# Tuning a nanobody against a DUF2190 protein

The target was a DUF2190 domain-containing protein from Burkholderiales.

Target sequence: MGISSLFRGRVAEAAIAAHLILKGGVGAMSCVVAAAATDKLLGTSDELDHVTGEMVDMSVSPIASVRLGGTVVAGDPLTSDANGKAIATTTTGNRIIGFAEVGGVLNDVITYLRAPGVI

Starting nanobody, numbered sequentially along the chain: QVQLVESGGGLVQPGGSLRLSCAASGFTSSDSIMTWVRQAPGKGPEWIAVINNRGRTARTDSTKGRFTISRDNAKNTLYLQMTSLKPEDTALYYCAKYVRSEDGRVRRYRGPGTQVTVSS

Co-folded model of the target and the binder:
């Protein structure tokens, strides 16, 4: 048996581009693009751009996709830069969305193994 | 012929400790990203901890630092050290490996799990 894609709906509190890391917004069941490694990183936006007020399908799949904010190698733990793009981190205490499944460079969209938590 | 076999579960009083083991065979666990997952009755699976192919670890906020993943490469065995156990930690605990198949779907290899029951 395989693992299917999983999504959770959240209302966008601002414009959200595709494949970015999301944090909770001010309102209940809302989201905005994450901006820091200290944000509680909930998941990643889907393949569509969204405007304020739209329902975003936030991916919570065991393997999901994210746009890179720099160079990563497979296995790197991934956190958010200021623009919600994934960057590698080794800093204890940073929050992560998971681990890179493959390597990539700035602005690539790669897959990652979902593991929301702290390193 | 990937196999994962968990052990070390059991009945424990609140505040107690357990160390769970996950014996891996058919692959080298240090070449993979390995996870511990739990599933309580009537709930969906919950991520607990992960260790990557370089020994870096991460853990979920929900256990508040009480659970620690580790790996013994010589024994090809994954561990979960659990401390300060609470009744809400009662669940089936299993280790897992996720791989992407040729059709783009994710396949999960997991063991049968080991039951942890925290009750006075």
């Amino acid at each position: 048996m395989g693992i299917s894609s999983l999504f959770r709906g959240r209302v966008a509190e601002a414009a959200i581009a595709a494949h970015l890391i999301l944090k909770g917004g001010v309102g209940a069941m809302s989201c905005v693009v994450a901006a820091a490694a200290t944000d509680k990183l909930l998941g990643t936006s889907d393949e569509l751009d969204h405007v304020t007020g739209e329902m975003v399908d936030m991916s919570v799949s065991p393997i999901a996709s994210v746009r890179l904010g720099g160079t990563v190698v497979a296995g790197d733990p991934l956190t958010s830069d200021a623009n919600g793009k994934a960057i590698a981190t080794t800093t204890t205490g940073n929050r992560i969305i998971g681990f890179a499944e493959v390597g990539g460079v700035l602005n690539d969209v790669i897959t990652y193994l979902r593991a929301p938590g702290v390193i | 012929q990937v196999q994962l076999v968990e052990s070390g579960g059991g009945l424990v009083q609140p505040g107690g400790s357990l160390r769970l083991s996950c014996a891996a065979s058919g692959f080298t666990s240090s070449d993979s990203i390995m996870t511990w997952v739990r599933q309580a009755p009537g709930k969906g699976p919950e991520w607990i901890a992960v260790i990557n192919n370089r020994g870096r670890t991460a853990r979920t906020d929900s256990t508040k630092g009480r659970f620690t993943i580790s790996r013994d490469n010589a024994k090809n065995t994954l561990y979960l050290q659990m401390t300060s156990l609470k009744p809400e930690d009662t669940a089936l605990y299993y280790c897992a490996k996720y791989v992407r198949s040729e059709d783009g779907r994710v396949r999960r290899y997991r063991g049968p799990g080991t039951q942890v029951t925290v009750s006075s």

Every structure and outcome here came from a computed prediction of the interface, and none from a laboratory measurement.

## 1. V50Y

The binder's Val50, in CDR2, rested against target Phe99 and Ala115. With tyrosine there, the variant was predicted to bind far more weakly than the start. No reliable pose emerged, perhaps because the larger ring lacked room in this arrangement.

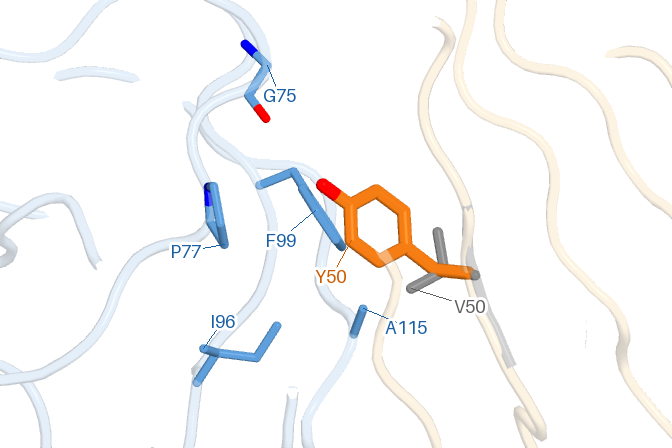
V50Y laid onto the earlier pose, with the old side chain gray, the new one orange and target residues, including Phe99 and Ala115, blue. Each close-up shows one of several predicted models, with close polar atoms joined by dashes; only those that persist from model to model count as bonds in the text.

## 2. R56K

Lysine replaced CDR2 Arg56, which leaned on target Thr90. The mutation was expected to reduce affinity, and the binder could not be placed with confidence. Keeping the positive charge was apparently not enough.

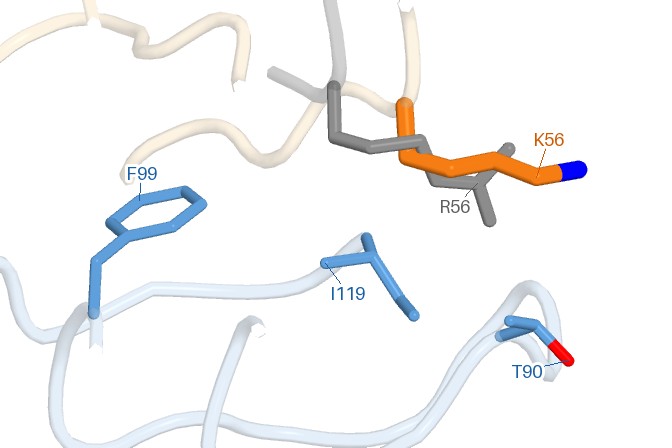
R56K beside target Thr90, Phe99 and Ile119.

## 3. Y98R/R105K/R107Y

In CDR3, Tyr98 contacted target Ile3, Pro62 and Leu113, Arg105 had no stable partner, and Arg107 grazed target Met1. The triple variant underperformed the start in silico. Its pose was uncertain. A charge at position 98 may have suited those nonpolar neighbours poorly, but that mutation was not tested alone.

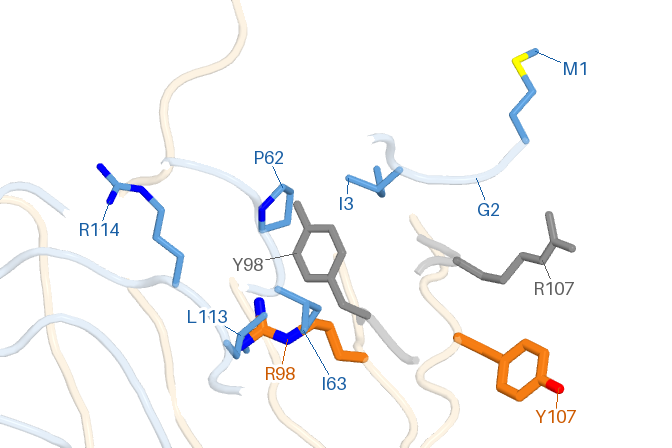
Y98R and R107Y laid onto the earlier pose, near target Met1, Ile3, Pro62 and Leu113.

## 4. D31I/R56Q/T57Y/R59F

CDR1 Asp31 made no lasting contact. In CDR2, Arg56 met target Thr90, Thr57 brushed target Phe99, Val118 and Ile119, and Arg59 shared a backbone hydrogen bond with target Val118. The variant was predicted to bind better and became the running best.

Ile31 now reached target Ala74, Gln56 lay against target Pro77, Tyr57 stayed peripheral, and Phe59 kept the backbone bond. Binder Lys64 also gained contact with Val118 and a hydrogen bond to the backbone of Ile119. Added nonpolar contact may have helped, though no single mutation could be credited.

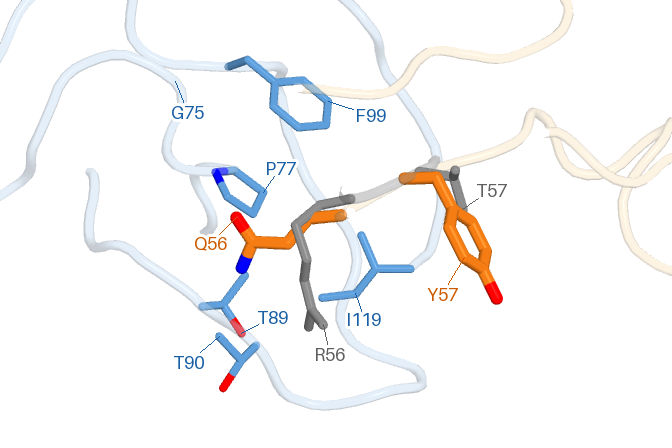
R56Q and T57Y with target Pro77, Thr90, Phe99 and Ile119.

## 5. Q56W

Binder Gln56, against target Pro77, became tryptophan. Predicted affinity was essentially unchanged, so glutamine stayed. The indole spanned target Pro77, Thr90 and Phe99, and CDR3 gained contacts with target Met1 and Ile3, while binder Tyr98 lost target Leu113. Broader contact did not by itself bring an advantage.

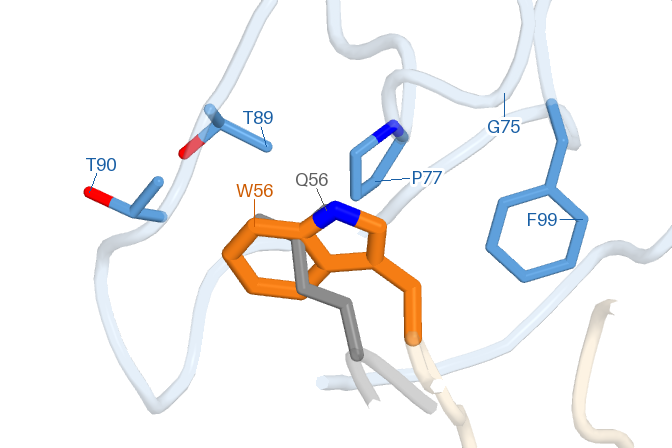
Q56W among target Pro77, Thr90 and Phe99.

## 6. V50Y

In the running best, Val50 still touched target Phe99 and Ala115. Tyrosine on this background was expected to reduce affinity sharply. Again no dependable pose formed, consistent with crowding around the ring.

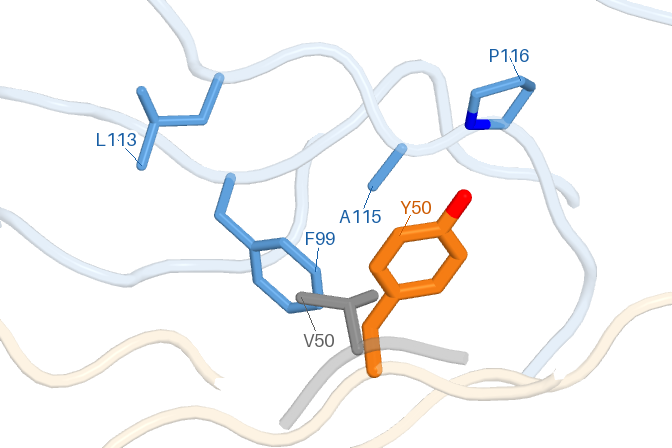
V50Y near target Phe99, Leu113, Ala115 and Pro116.

## 7. Y57T

Binder Tyr57, which only skimmed target Phe99 and Ile119, reverted to threonine. This variant was predicted to bind more tightly and became the running best.

Thr57 just reached Ile119, and binder Val50 lost target Ala115, so the contacts did not explain the gain. The reversion did suggest that variant 4 had advanced despite T57Y: a favourable group can hide an unfavourable member.

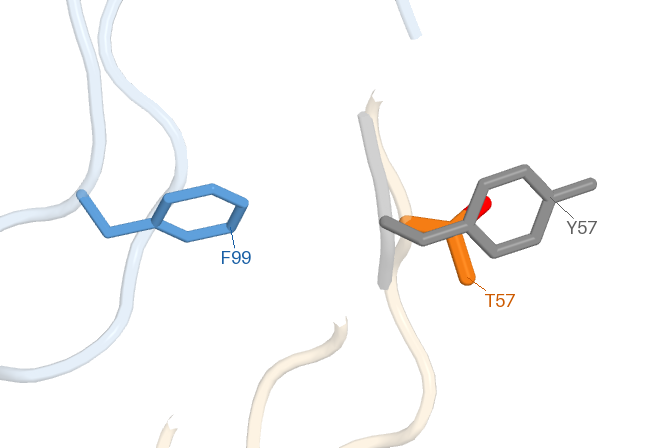
Y57T beside target Phe99.

## 8. N52L/R54S/A58G/R100Q

In CDR2, Asn52 hydrogen-bonded to the backbone of target Gly75 and touched target Phe99. Binder Arg54 bonded to the target's Ala74 backbone and formed a salt bridge with its Asp76. Binder Ala58 sat on target Ile96 and Phe99, while CDR3 Arg100 grazed target Glu101.

With all four mutated, the binder was predicted to bind far worse. It found no convincing pose, plausibly because several polar anchors disappeared at once.

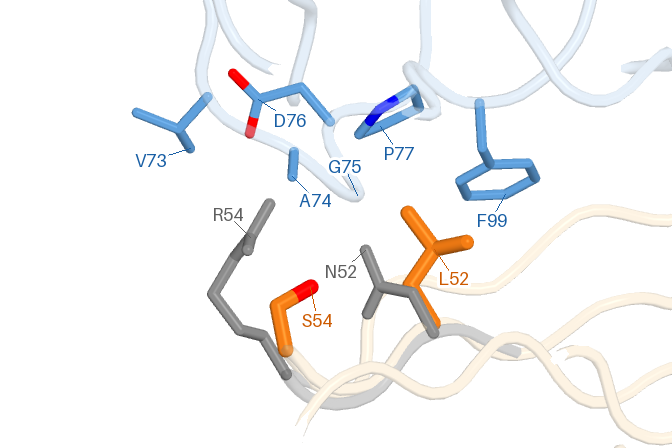
N52L and R54S laid onto the earlier pose, by target Ala74, Gly75, Asp76 and Phe99.

## 9. N52L

Here only binder Asn52, the partner of target Gly75 and Phe99, changed. Leucine alone underperformed badly in silico, leaving the pose unresolved. It resembles asparagine in size but has no side-chain hydrogen bond donor, which pointed to the Gly75 bond as an anchor.

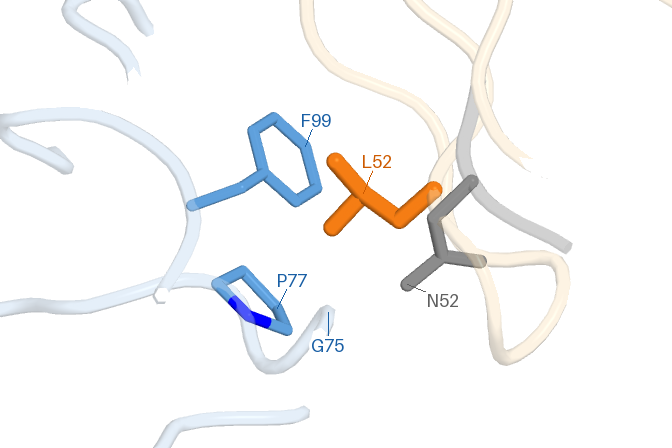
N52L laid onto the earlier pose, with target Gly75, Pro77 and Phe99.

## 10. I33F/N52H/Q56I/R100F

CDR1 Ile33 lay against target Phe99 and Leu113. Binder Asn52 held target Gly75 and Phe99, Gln56 met target Pro77, and Arg100 lightly touched target Glu101. Together, the mutations were expected to reduce affinity.

The pose shifted. Phe33 kept its partners, His52 preserved the Gly75 bond, Ile56 moved to target Thr90 and Ile119, and Phe100 spread over target Ala74, Gly75, Glu101 and Leu113. Binder Arg54 lost its bond to Ala74, and binder Ala58 traded Phe99 for Ile119. The added rings may have displaced the binder from a better fit.

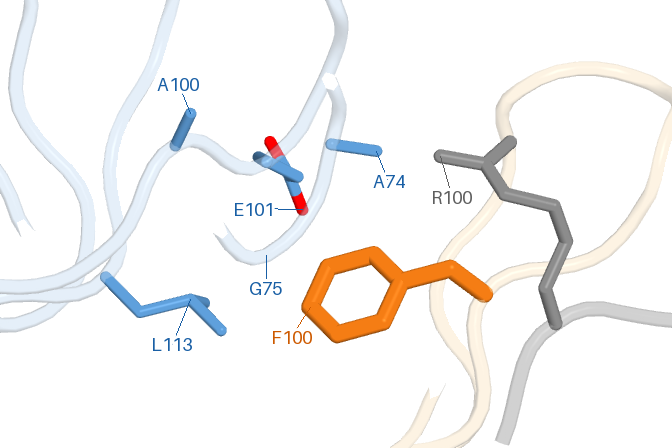
R100F near target Ala74, Glu101 and Leu113, with the old binder laid onto the new pose.

## 11. Y98H

Histidine replaced binder Tyr98, whose partner at this stage was target Leu113. The variant was predicted to bind more weakly. His98 still touched Leu113, but a smaller, more polar ring probably matched that hydrophobic side chain less well.

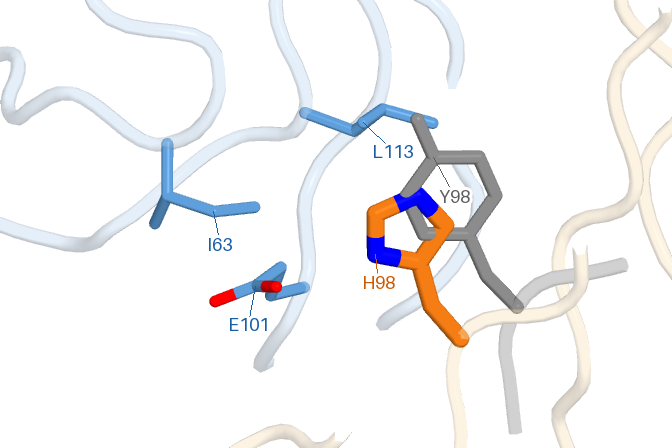
Y98H with target Ile63, Glu101 and Leu113.

## 12. N52R/F59R/V106T

Binder Asn52 engaged target Gly75 and Phe99, Phe59 paired with the backbone of target Val118, and CDR3 Val106 brushed target Glu101 and Leu113. A large drop in affinity was predicted, with no trustworthy pose. Arginine can donate hydrogen bonds but may have been too long for position 52, although the other mutations could also have contributed.

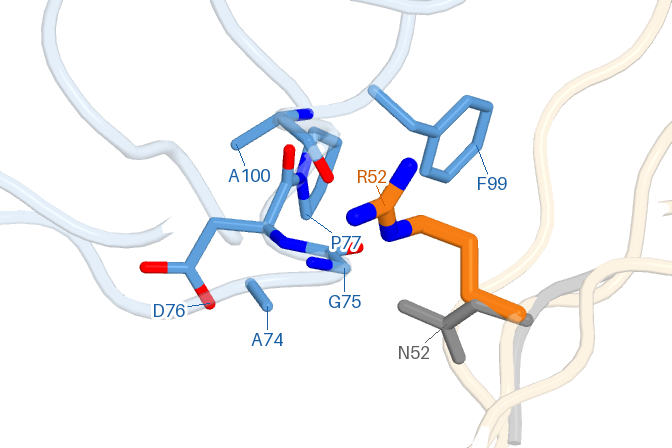
N52R laid onto the earlier pose, near target Gly75, Asp76 and Phe99.

## 13. V50Y

Binder Val50, now touching only target Phe99, was again mutated to tyrosine. The variant outperformed the running best in silico and replaced it.

Tyr50 settled against target Ala115 and Pro116. Binder Ile31 gained target Leu113, and binder Ala58 exchanged Phe99 for target Gly117. Binder Trp47 lost Ala115, and Arg54 lost its salt bridge to target Asp76.

This sequence differed from variant 6 only at position 57, and from variant 1 only at 31, 56 and 59. The ring therefore seemed to fit only when Thr57 accompanied one or more of those other mutations.

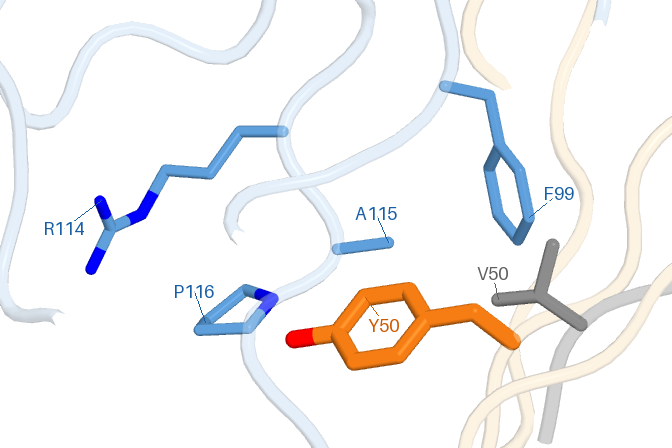
V50Y with target Phe99, Ala115 and Pro116.

## 14. F59M

Binder Phe59 bonded to target Val118 through its backbone. With methionine, the binder was predicted to bind much more weakly. The bond survived, so the contacts left the loss unexplained.

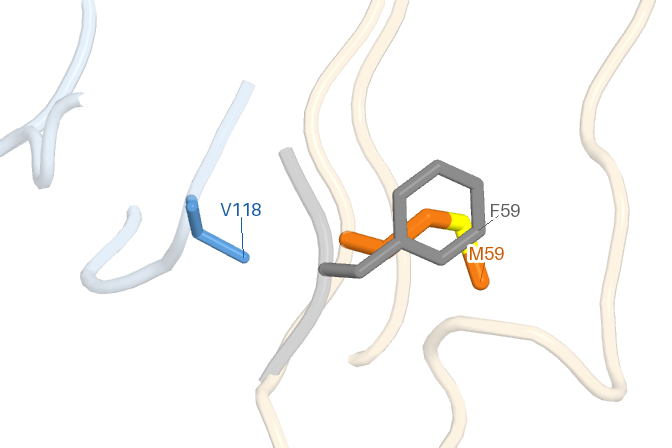
F59M beside target Val118.

## 15. R107Y

CDR3 Arg107 made only glancing contact with target Met1, Gly2 and Ile3. Tyrosine was expected to reduce affinity greatly. It rested on Met1, but binder Ile31 and Arg54 both lost their hold on target Ala74, suggesting that a local gain had disturbed the other loops.

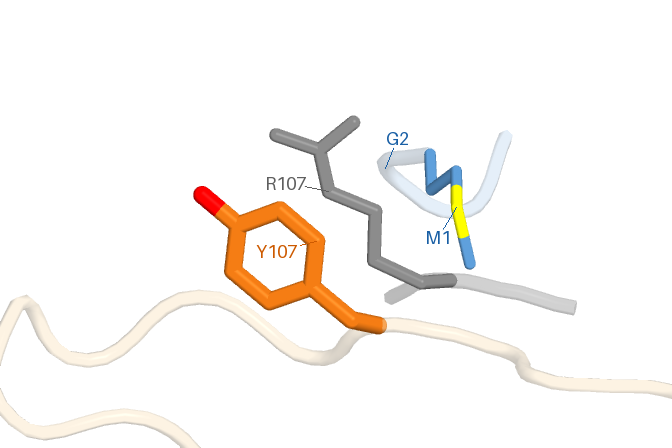
R107Y next to target Met1 and Gly2.

## 16. Q56F/A58L/R108E

Binder Gln56 touched target Pro77 and Phe99, and Ala58 touched target Ile96 and Gly117. CDR3 Arg108 lay on target Ile3 and shared a backbone bond with target Met1. The variant was predicted to bind far worse and could not be reliably positioned. Leucine may have overfilled the space at 58, but the charge reversal at 108 and the new ring at 56 remained possible causes.

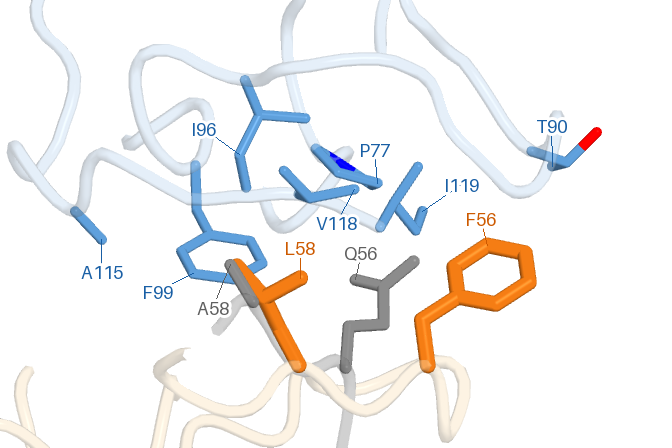
A58L and Q56F among target Pro77, Thr90, Ile96 and Phe99.

## 17. Y50T

Threonine replaced binder Tyr50, which covered target Ala115 and Pro116. In silico, it underperformed by a wide margin. Thr50 touched target Phe99 and Ala115, as valine once had, and framework Trp47 engaged target Arg114, Ala115 and Pro116. However, binder Ile31 lost target Ala74 and Leu113, and Ala58 lost target Gly117. Tyrosine had apparently supported contacts beyond its own.

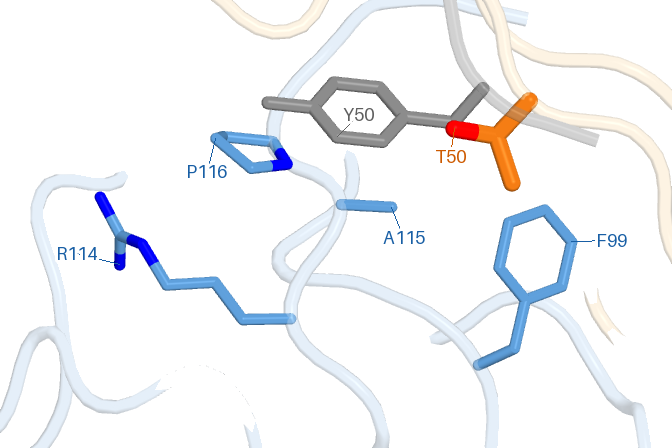
Y50T with target Phe99, Arg114, Ala115 and Pro116.

## 18. Q56W/Y98M/R108L

Binder Gln56 contacted target Pro77 and Phe99, Tyr98 met target Ile3 and Pro62, and Arg108 engaged target Met1 and Ile3. The combination was expected to enhance affinity and was kept.

Trp56 added target Thr90, Met98 added target Leu113, and Leu108 retained both the Met1 backbone bond and the Ile3 contact. Nonpolar side chains plausibly suited these surfaces. Q56W had been neutral on an earlier background, so the credit could not be apportioned.

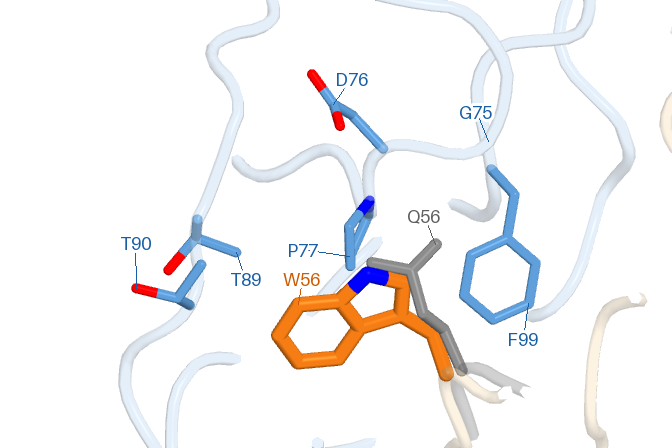
Q56W beside target Pro77, Thr90 and Phe99.

## What the predictions favoured

Variant 18 was the best overall. It carried D31I/V50Y/R56W/R59F/Y98M/R108L and was predicted to bind far better than the start, with a confidently modelled interface.

Final nanobody: QVQLVESGGGLVQPGGSLRLSCAASGFTSSISIMTWVRQAPGKGPEWIAYINNRGWTAFTDSTKGRFTISRDNAKNTLYLQMTSLKPEDTALYYCAKMVRSEDGRVRLYRGPGTQVTVSS

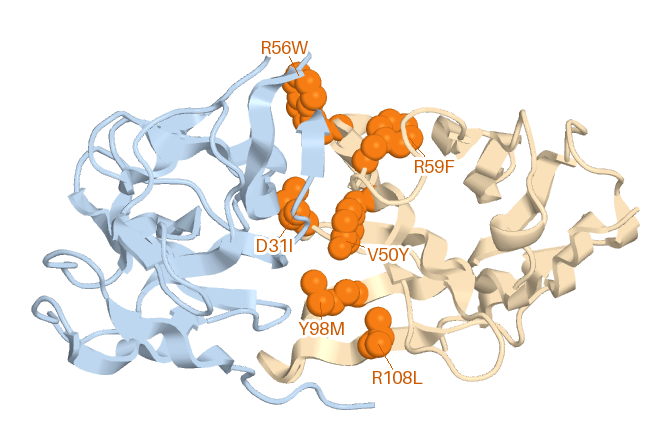
The final complex, with the target pale blue, the binder pale orange and side chains that differ from the start as orange spheres.

The predictions favoured a largely nonpolar binding face. In CDR1, Ile31 covered target Ala74 and Gly75, and Ile33 covered target Phe99 and Leu113. In CDR2, aromatic Tyr50 lay on target Ala115 and Pro116, Trp56 spanned target Pro77, Thr90 and Phe99, and small Ala58 fitted against target Ile96 and Gly117. In CDR3, hydrophobic Met98, Val106 and Leu108 gathered around target Ile3.

Polar contacts appeared to align that face. Binder Asn52 supplied a compact donor for target Gly75, while binder Asp61 and Arg100 formed salt bridges with target Arg95 and Glu101, respectively. The binder backbone at 59, 106 and 108 paired with target Val118, Ile3 and Met1.

As single mutations, the predictions disfavoured threonine at binder position 50, leucine at 52, lysine at 56, tyrosine at 57 or 107, methionine for phenylalanine at 59, and histidine at 98. They favoured tyrosine at 50 only with Thr57 retained and D31I/R56Q/R59F already in place.